# A nanobody against a Flavobacteriaceae pYEATS domain

The nanobody covers a surface made mostly of β-strands on a pYEATS domain-containing protein from Flavobacteriaceae. Isoleucines and aromatic rings lie among threonines and asparagines, and one strand offers its backbone for hydrogen bonding.

Target sequence: MKATRFKINKGFENYNISQSYEYIGDDYWDWAVWIEAKKEDLEKIEFVTYNLHHTFINPVRVIKDRESKFKLETSGWGTFTIYAILTFTNNTIIQLEHELELEYPKKTLKSTKKK

Starting nanobody: QVQLVESGGGLVQAGDSLRLSCAASGRYDSRSLMGWFRQALGKEREFVAVILVYVGEPYYTDSVKGRFTISRDNAKNTVYLQMNSLKPEDTAVYYCARTTVNTEVNLGDPNEYLYWGQGTQVTVSS

All structures and outcomes here are computed, so they are plausible predictions that no measurement has checked. Numbering is sequential along each chain, without an antibody scheme, and residues belong to the binder unless marked as the target's.

At the start, V105 and L107 in the CDR3 loop form backbone hydrogen bonds with target I93 and N91. CDR2 rests against target N51, Y83, I85 and I93, while CDR1 reaches target Y83, Q95 and E97. Each variant is built from, and compared with, the best design so far, called the template.

## CDR2 and CDR3 across the strands

What does V55→I do in CDR2? Computed binding goes down sharply. The valine lies against target N51 and Y83, whereas the variant cannot be placed reliably. The extra carbon may not fit these particular surroundings, and the template is unchanged.

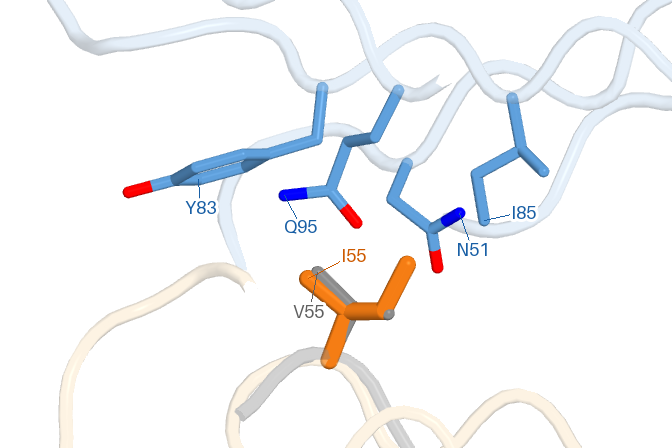
V55→I is overlaid on the earlier pose, with the old side chain gray, the new one orange and target N51, Y83, I85 and Q95 blue. Dashes in these pictures mark polar contacts in a single prediction; some don't hold up in repeat predictions, and the text doesn't count them.

How does E57→Q + V101→F + N102→T fare? Predicted affinity is higher, and this becomes the template. Position 57 leaves target I85 to meet target F47 and hydrogen-bond to target T49. F101 trades target I94 for target I93 and Q95, while position 102 loses its faint contacts.

The binder also shifts: Y59 gains a hydrogen bond to target T87, and S30 releases target Y83, Q95 and E97. A neutral amide and a larger ring plausibly suit this uncharged patch, but no single swap can take the credit.

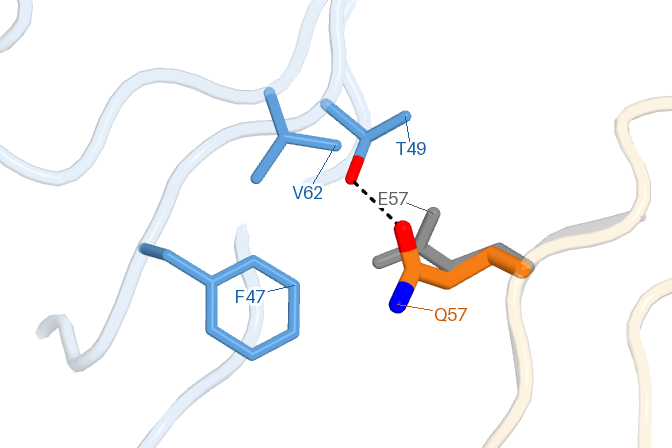
E57→Q is shown by target F47, T49 and V62, with the old binder overlaid on the new pose.

What follows from Y59→F + T103→G + N106→E? The trio is predicted to destabilize the complex greatly. F59 still meets target T87 and I93 but lacks the hydroxyl for the hydrogen bond. G103 loses target F12 and the backbone bond to target Q95, while position 106 remains marginal. Either loss of bonding could contribute.

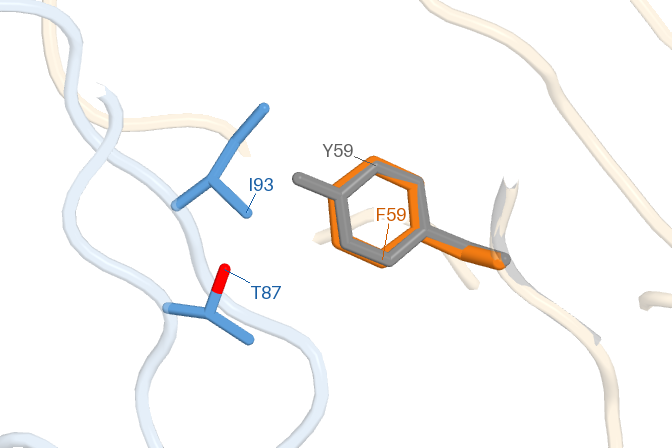
Y59→F appears beside target T87 and I93, with the old binder overlaid on the new pose.

And L52→V + Y59→D + V105→I? Predicted affinity is much lower, with no dependable binding arrangement. All three original residues touch target I93, and L52 also reaches target I85. Shortening the leucine and bringing a charge near these isoleucines may spoil a hydrophobic cluster.

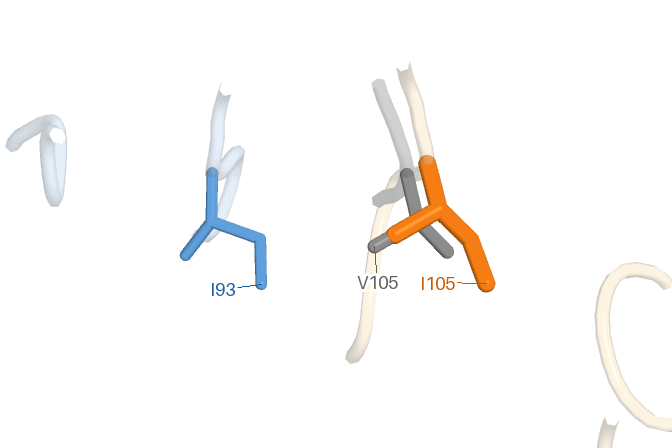
V105→I is overlaid on the earlier pose next to target I93.

What about V105→L alone? Computed binding goes up, and the leucine joins the template. It keeps the backbone bond to target I93 but loses the side-chain contact there, and T103 leaves target F12. Meanwhile F101 gains target I85 and I94, so the benefit may come indirectly from a better-seated ring.

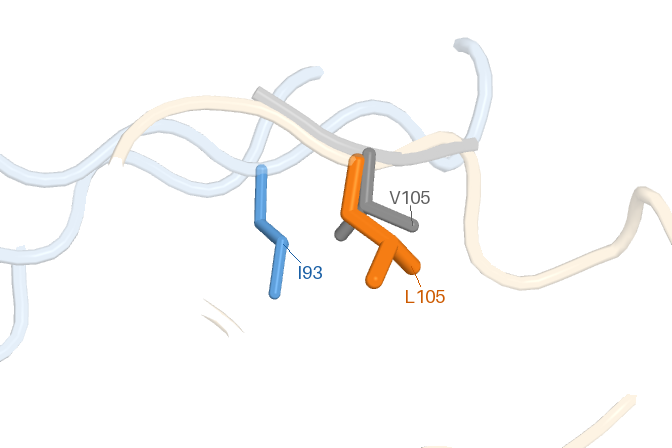
V105→L is shown with target I93.

Where does Y54→G + V55→I + P110→V lead? It is predicted to stabilize the complex, and all three swaps carry forward. Y54 only grazes target N51, and neither G54 nor position 110 has a lasting contact. I55 keeps target V60 but gives up target N51 and I85. In CDR3, L105 settles against target I93, and N106 gains target N91 and a hydrogen bond to the target N90 backbone.

The same V55→I is harmful alone in the starting design. Removing the neighboring tyrosine, or the earlier shift in pose, may make room for it.

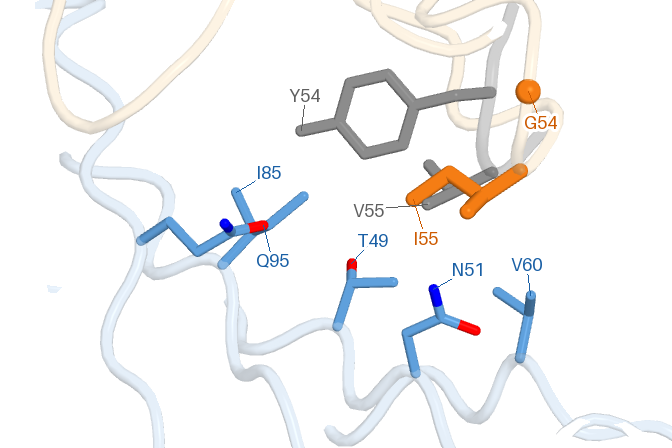
V55→I and Y54→G appear with target T49, N51, V60, I85 and Q95.

## Around target I94 and Q95

Does T103→Y matter? Computed binding is about level, so the template keeps threonine. Both residues bond to target Q95 through the backbone, which probably leaves the side chain little to do.

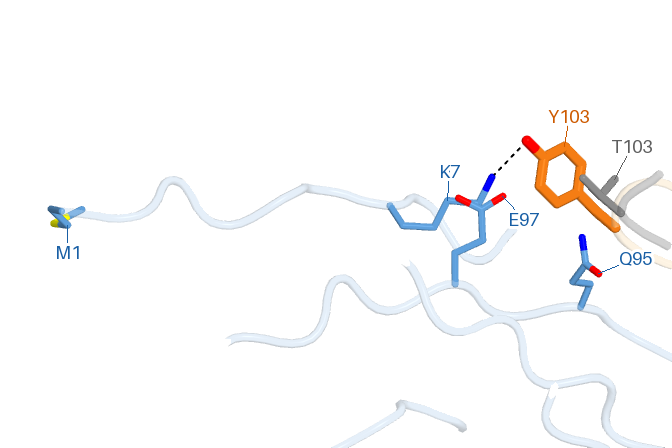
T103→Y is shown with target M1, K7, Q95 and E97.

What happens with F101→S + E104→K + G108→Y? Predicted affinity is lower. Serine loses the ring's contacts with target I85, I93, I94 and Q95, and N106 lets go of target N90 and N91. Yet K104 gains a salt bridge to target E13, R31 gains one to target E97, and Y108 meets target N91. These additions apparently cannot repay the losses, perhaps because exposed salt bridges compete with water.

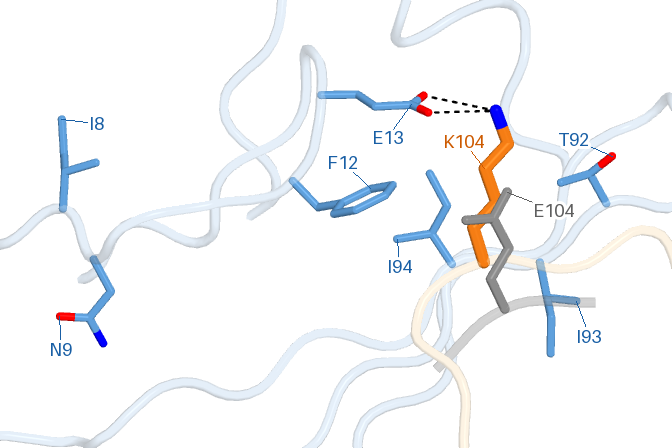
E104→K appears among target N9, F12, E13, T92 and I94.

How does the complex respond to I55→F + Q57→H + E104→D? Computed binding goes down steeply. F55 touches target N51 instead of target V60, and H57 stays against target F47 and T49 without glutamine's hydrogen bond. D104 keeps target I94 and adds target N9, but N106 loses its bonds to target N90 and T92. The missing hydrogen bonds are a plausible cause.

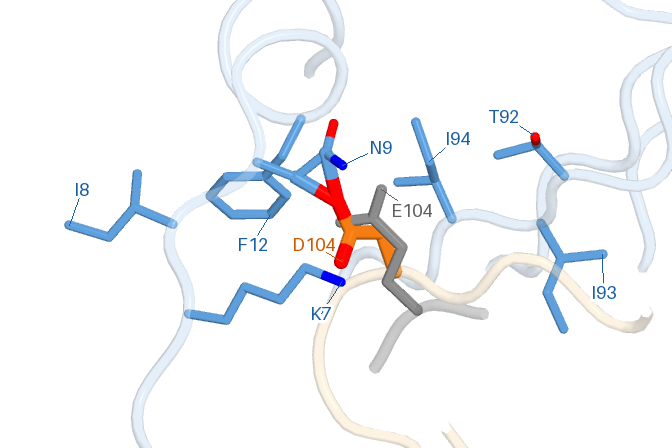
E104→D is drawn with target N9, F12, T92 and I94.

What does T102→V change? Predicted affinity is essentially the same, and threonine stays. Either residue only brushes target Q95, so replacing a hydroxyl with a methyl seems to matter little.

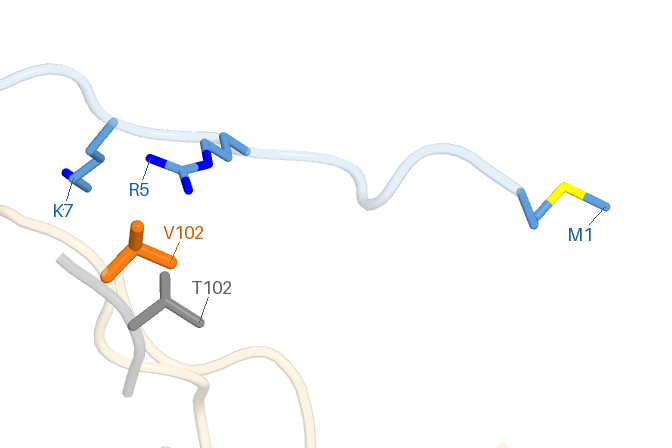
T102→V is shown with target M1, R5 and K7.

## Around target I93

What comes of L105→W? The swap is predicted to destabilize the complex severely. Tryptophan retains both the backbone bond and the side-chain contact with target I93, but the binder moves. F101 loses target I85 and I93, and Y59 loses target F47, although L33 and L52 gain contacts. The bulky indole probably displaces the two rings.

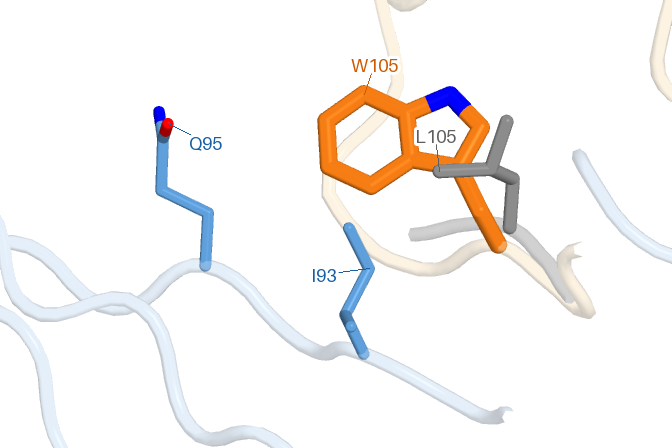
L105→W appears beside target I93 and Q95.

How about Y59→S + L105→E + E112→A? Computed binding falls a long way, and no reliable pose emerges. Serine is likely too short to replace tyrosine across target F47, T87 and I93, and glutamate puts a charge where leucine covers target I93. E112 has no stable contact to lose.

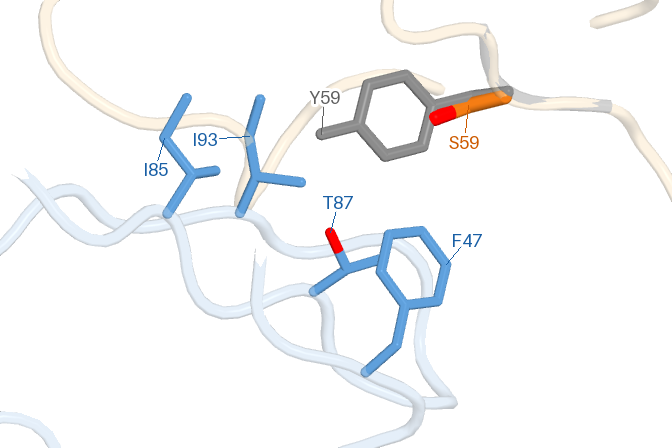
Y59→S is overlaid on the earlier pose with target F47, I85, T87 and I93.

What is the effect of Y59→V + N106→T + E112→L? Predicted affinity is far lower, and the binder's placement is again uncertain. Valine has neither tyrosine's ring nor its hydroxyl, and threonine may not reproduce the N106 hydrogen bonds to target N90 and T92. The swaps' separate effects are unknown.

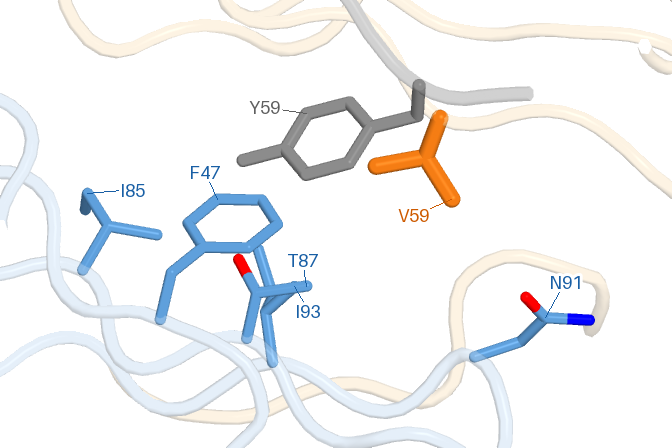
Y59→V is shown with target F47, I85, T87, N91 and I93.

And Y59→N + T103→W + L105→Y? This set is predicted to destabilize the complex strongly. N59 only skims the surface that tyrosine covers, Y105 keeps just its backbone bond to target I93, and N106 loses its hydrogen bonds. New contacts, including W103 against target F12, appear too little to compensate.

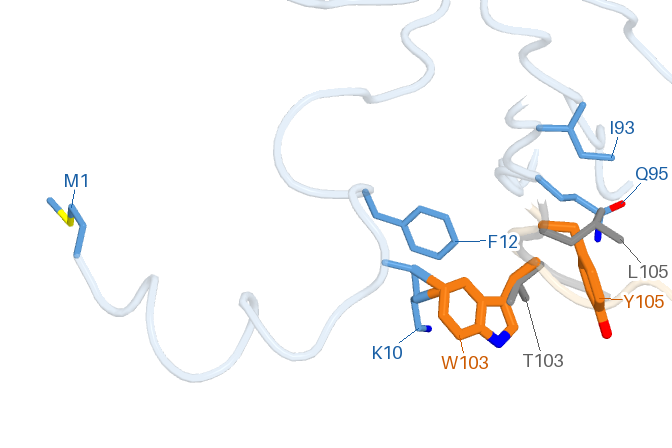
T103→W and L105→Y appear with target M1, K10, F12, I93 and Q95.

## The backbone pairing of CDR3

What does T103→L bring? Computed binding hardly moves, and the template stands. The backbone bond to target Q95 persists, as it does with tyrosine, again suggesting a tolerant position.

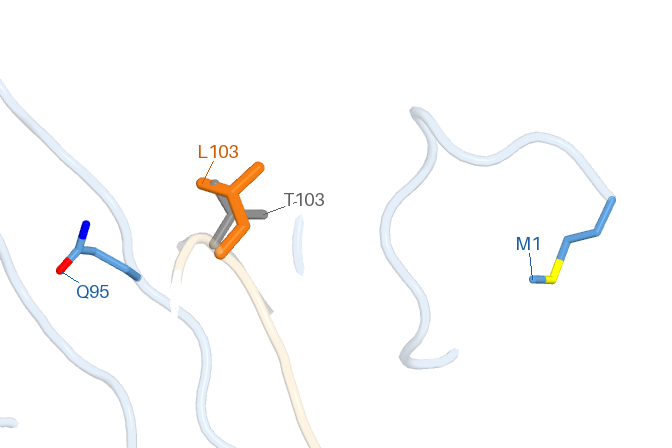
T103→L is drawn with target M1 and Q95.

How does L107→I compare? Predicted affinity is about equal, so leucine remains. Both isomers bond to the target N91 backbone and lie against target N91 and I93. N106 loses its hydrogen bond to target T92 at no evident cost.

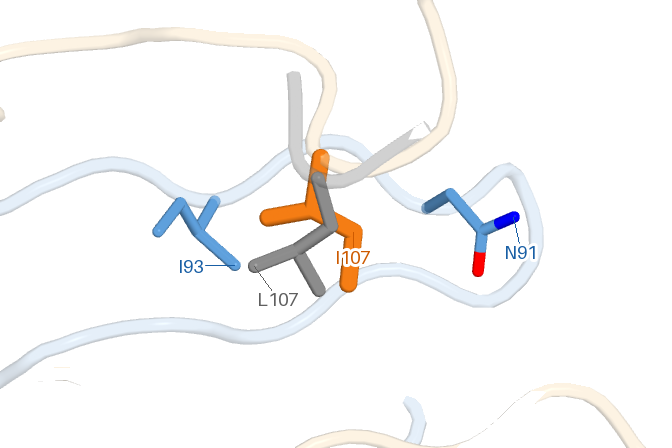
L107→I is shown beside target N91 and I93.

## The whole interface

The best design carries Y54→G + V55→I + E57→Q + V101→F + N102→T + V105→L + P110→V. Its predicted affinity is much higher than the starting design's, and its interface is modelled with confidence.

Final nanobody: QVQLVESGGGLVQAGDSLRLSCAASGRYDSRSLMGWFRQALGKEREFVAVILVGIGQPYYTDSVKGRFTISRDNAKNTVYLQMNSLKPEDTAVYYCARTTFTTELNLGDVNEYLYWGQGTQVTVSS

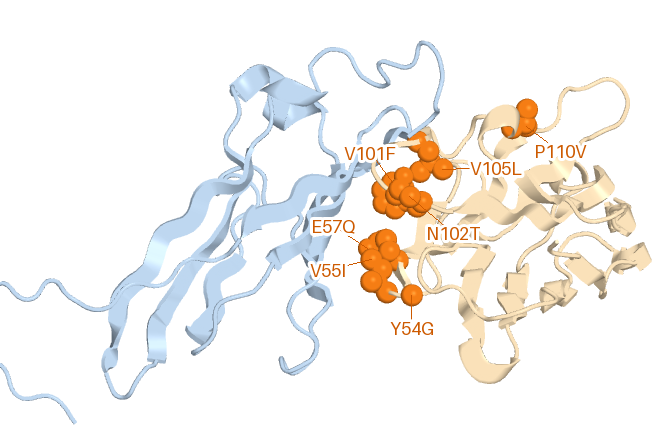
The final complex shows the target in pale blue and the binder in pale orange, with side chains that differ from the start as orange spheres.

The predictions favor a CDR3 whose backbone at 103, 105 and 107 pairs with target Q95, I93 and N91, with hydrophobic side chains covering the nearby target isoleucines. That means phenylalanine at 101, leucine at 105 and either leucine or isoleucine at 107. Neutral hydrogen-bonding groups surround this core: Q57 for target T49, Y59 for target T87 and N106 for target N90. Every variant that replaces Y59 has far lower predicted affinity, although the evidence for 57, 59, 101 and 106 comes only from combined swaps.

Positions 102 and 103 allow some variety, while isoleucine at 55, against target V60, depends on its surroundings. The predictions argue against tryptophan at 105 and, less directly, against charges beside target I93 or giving up the rings at 59 and 101 for contacts at the rim.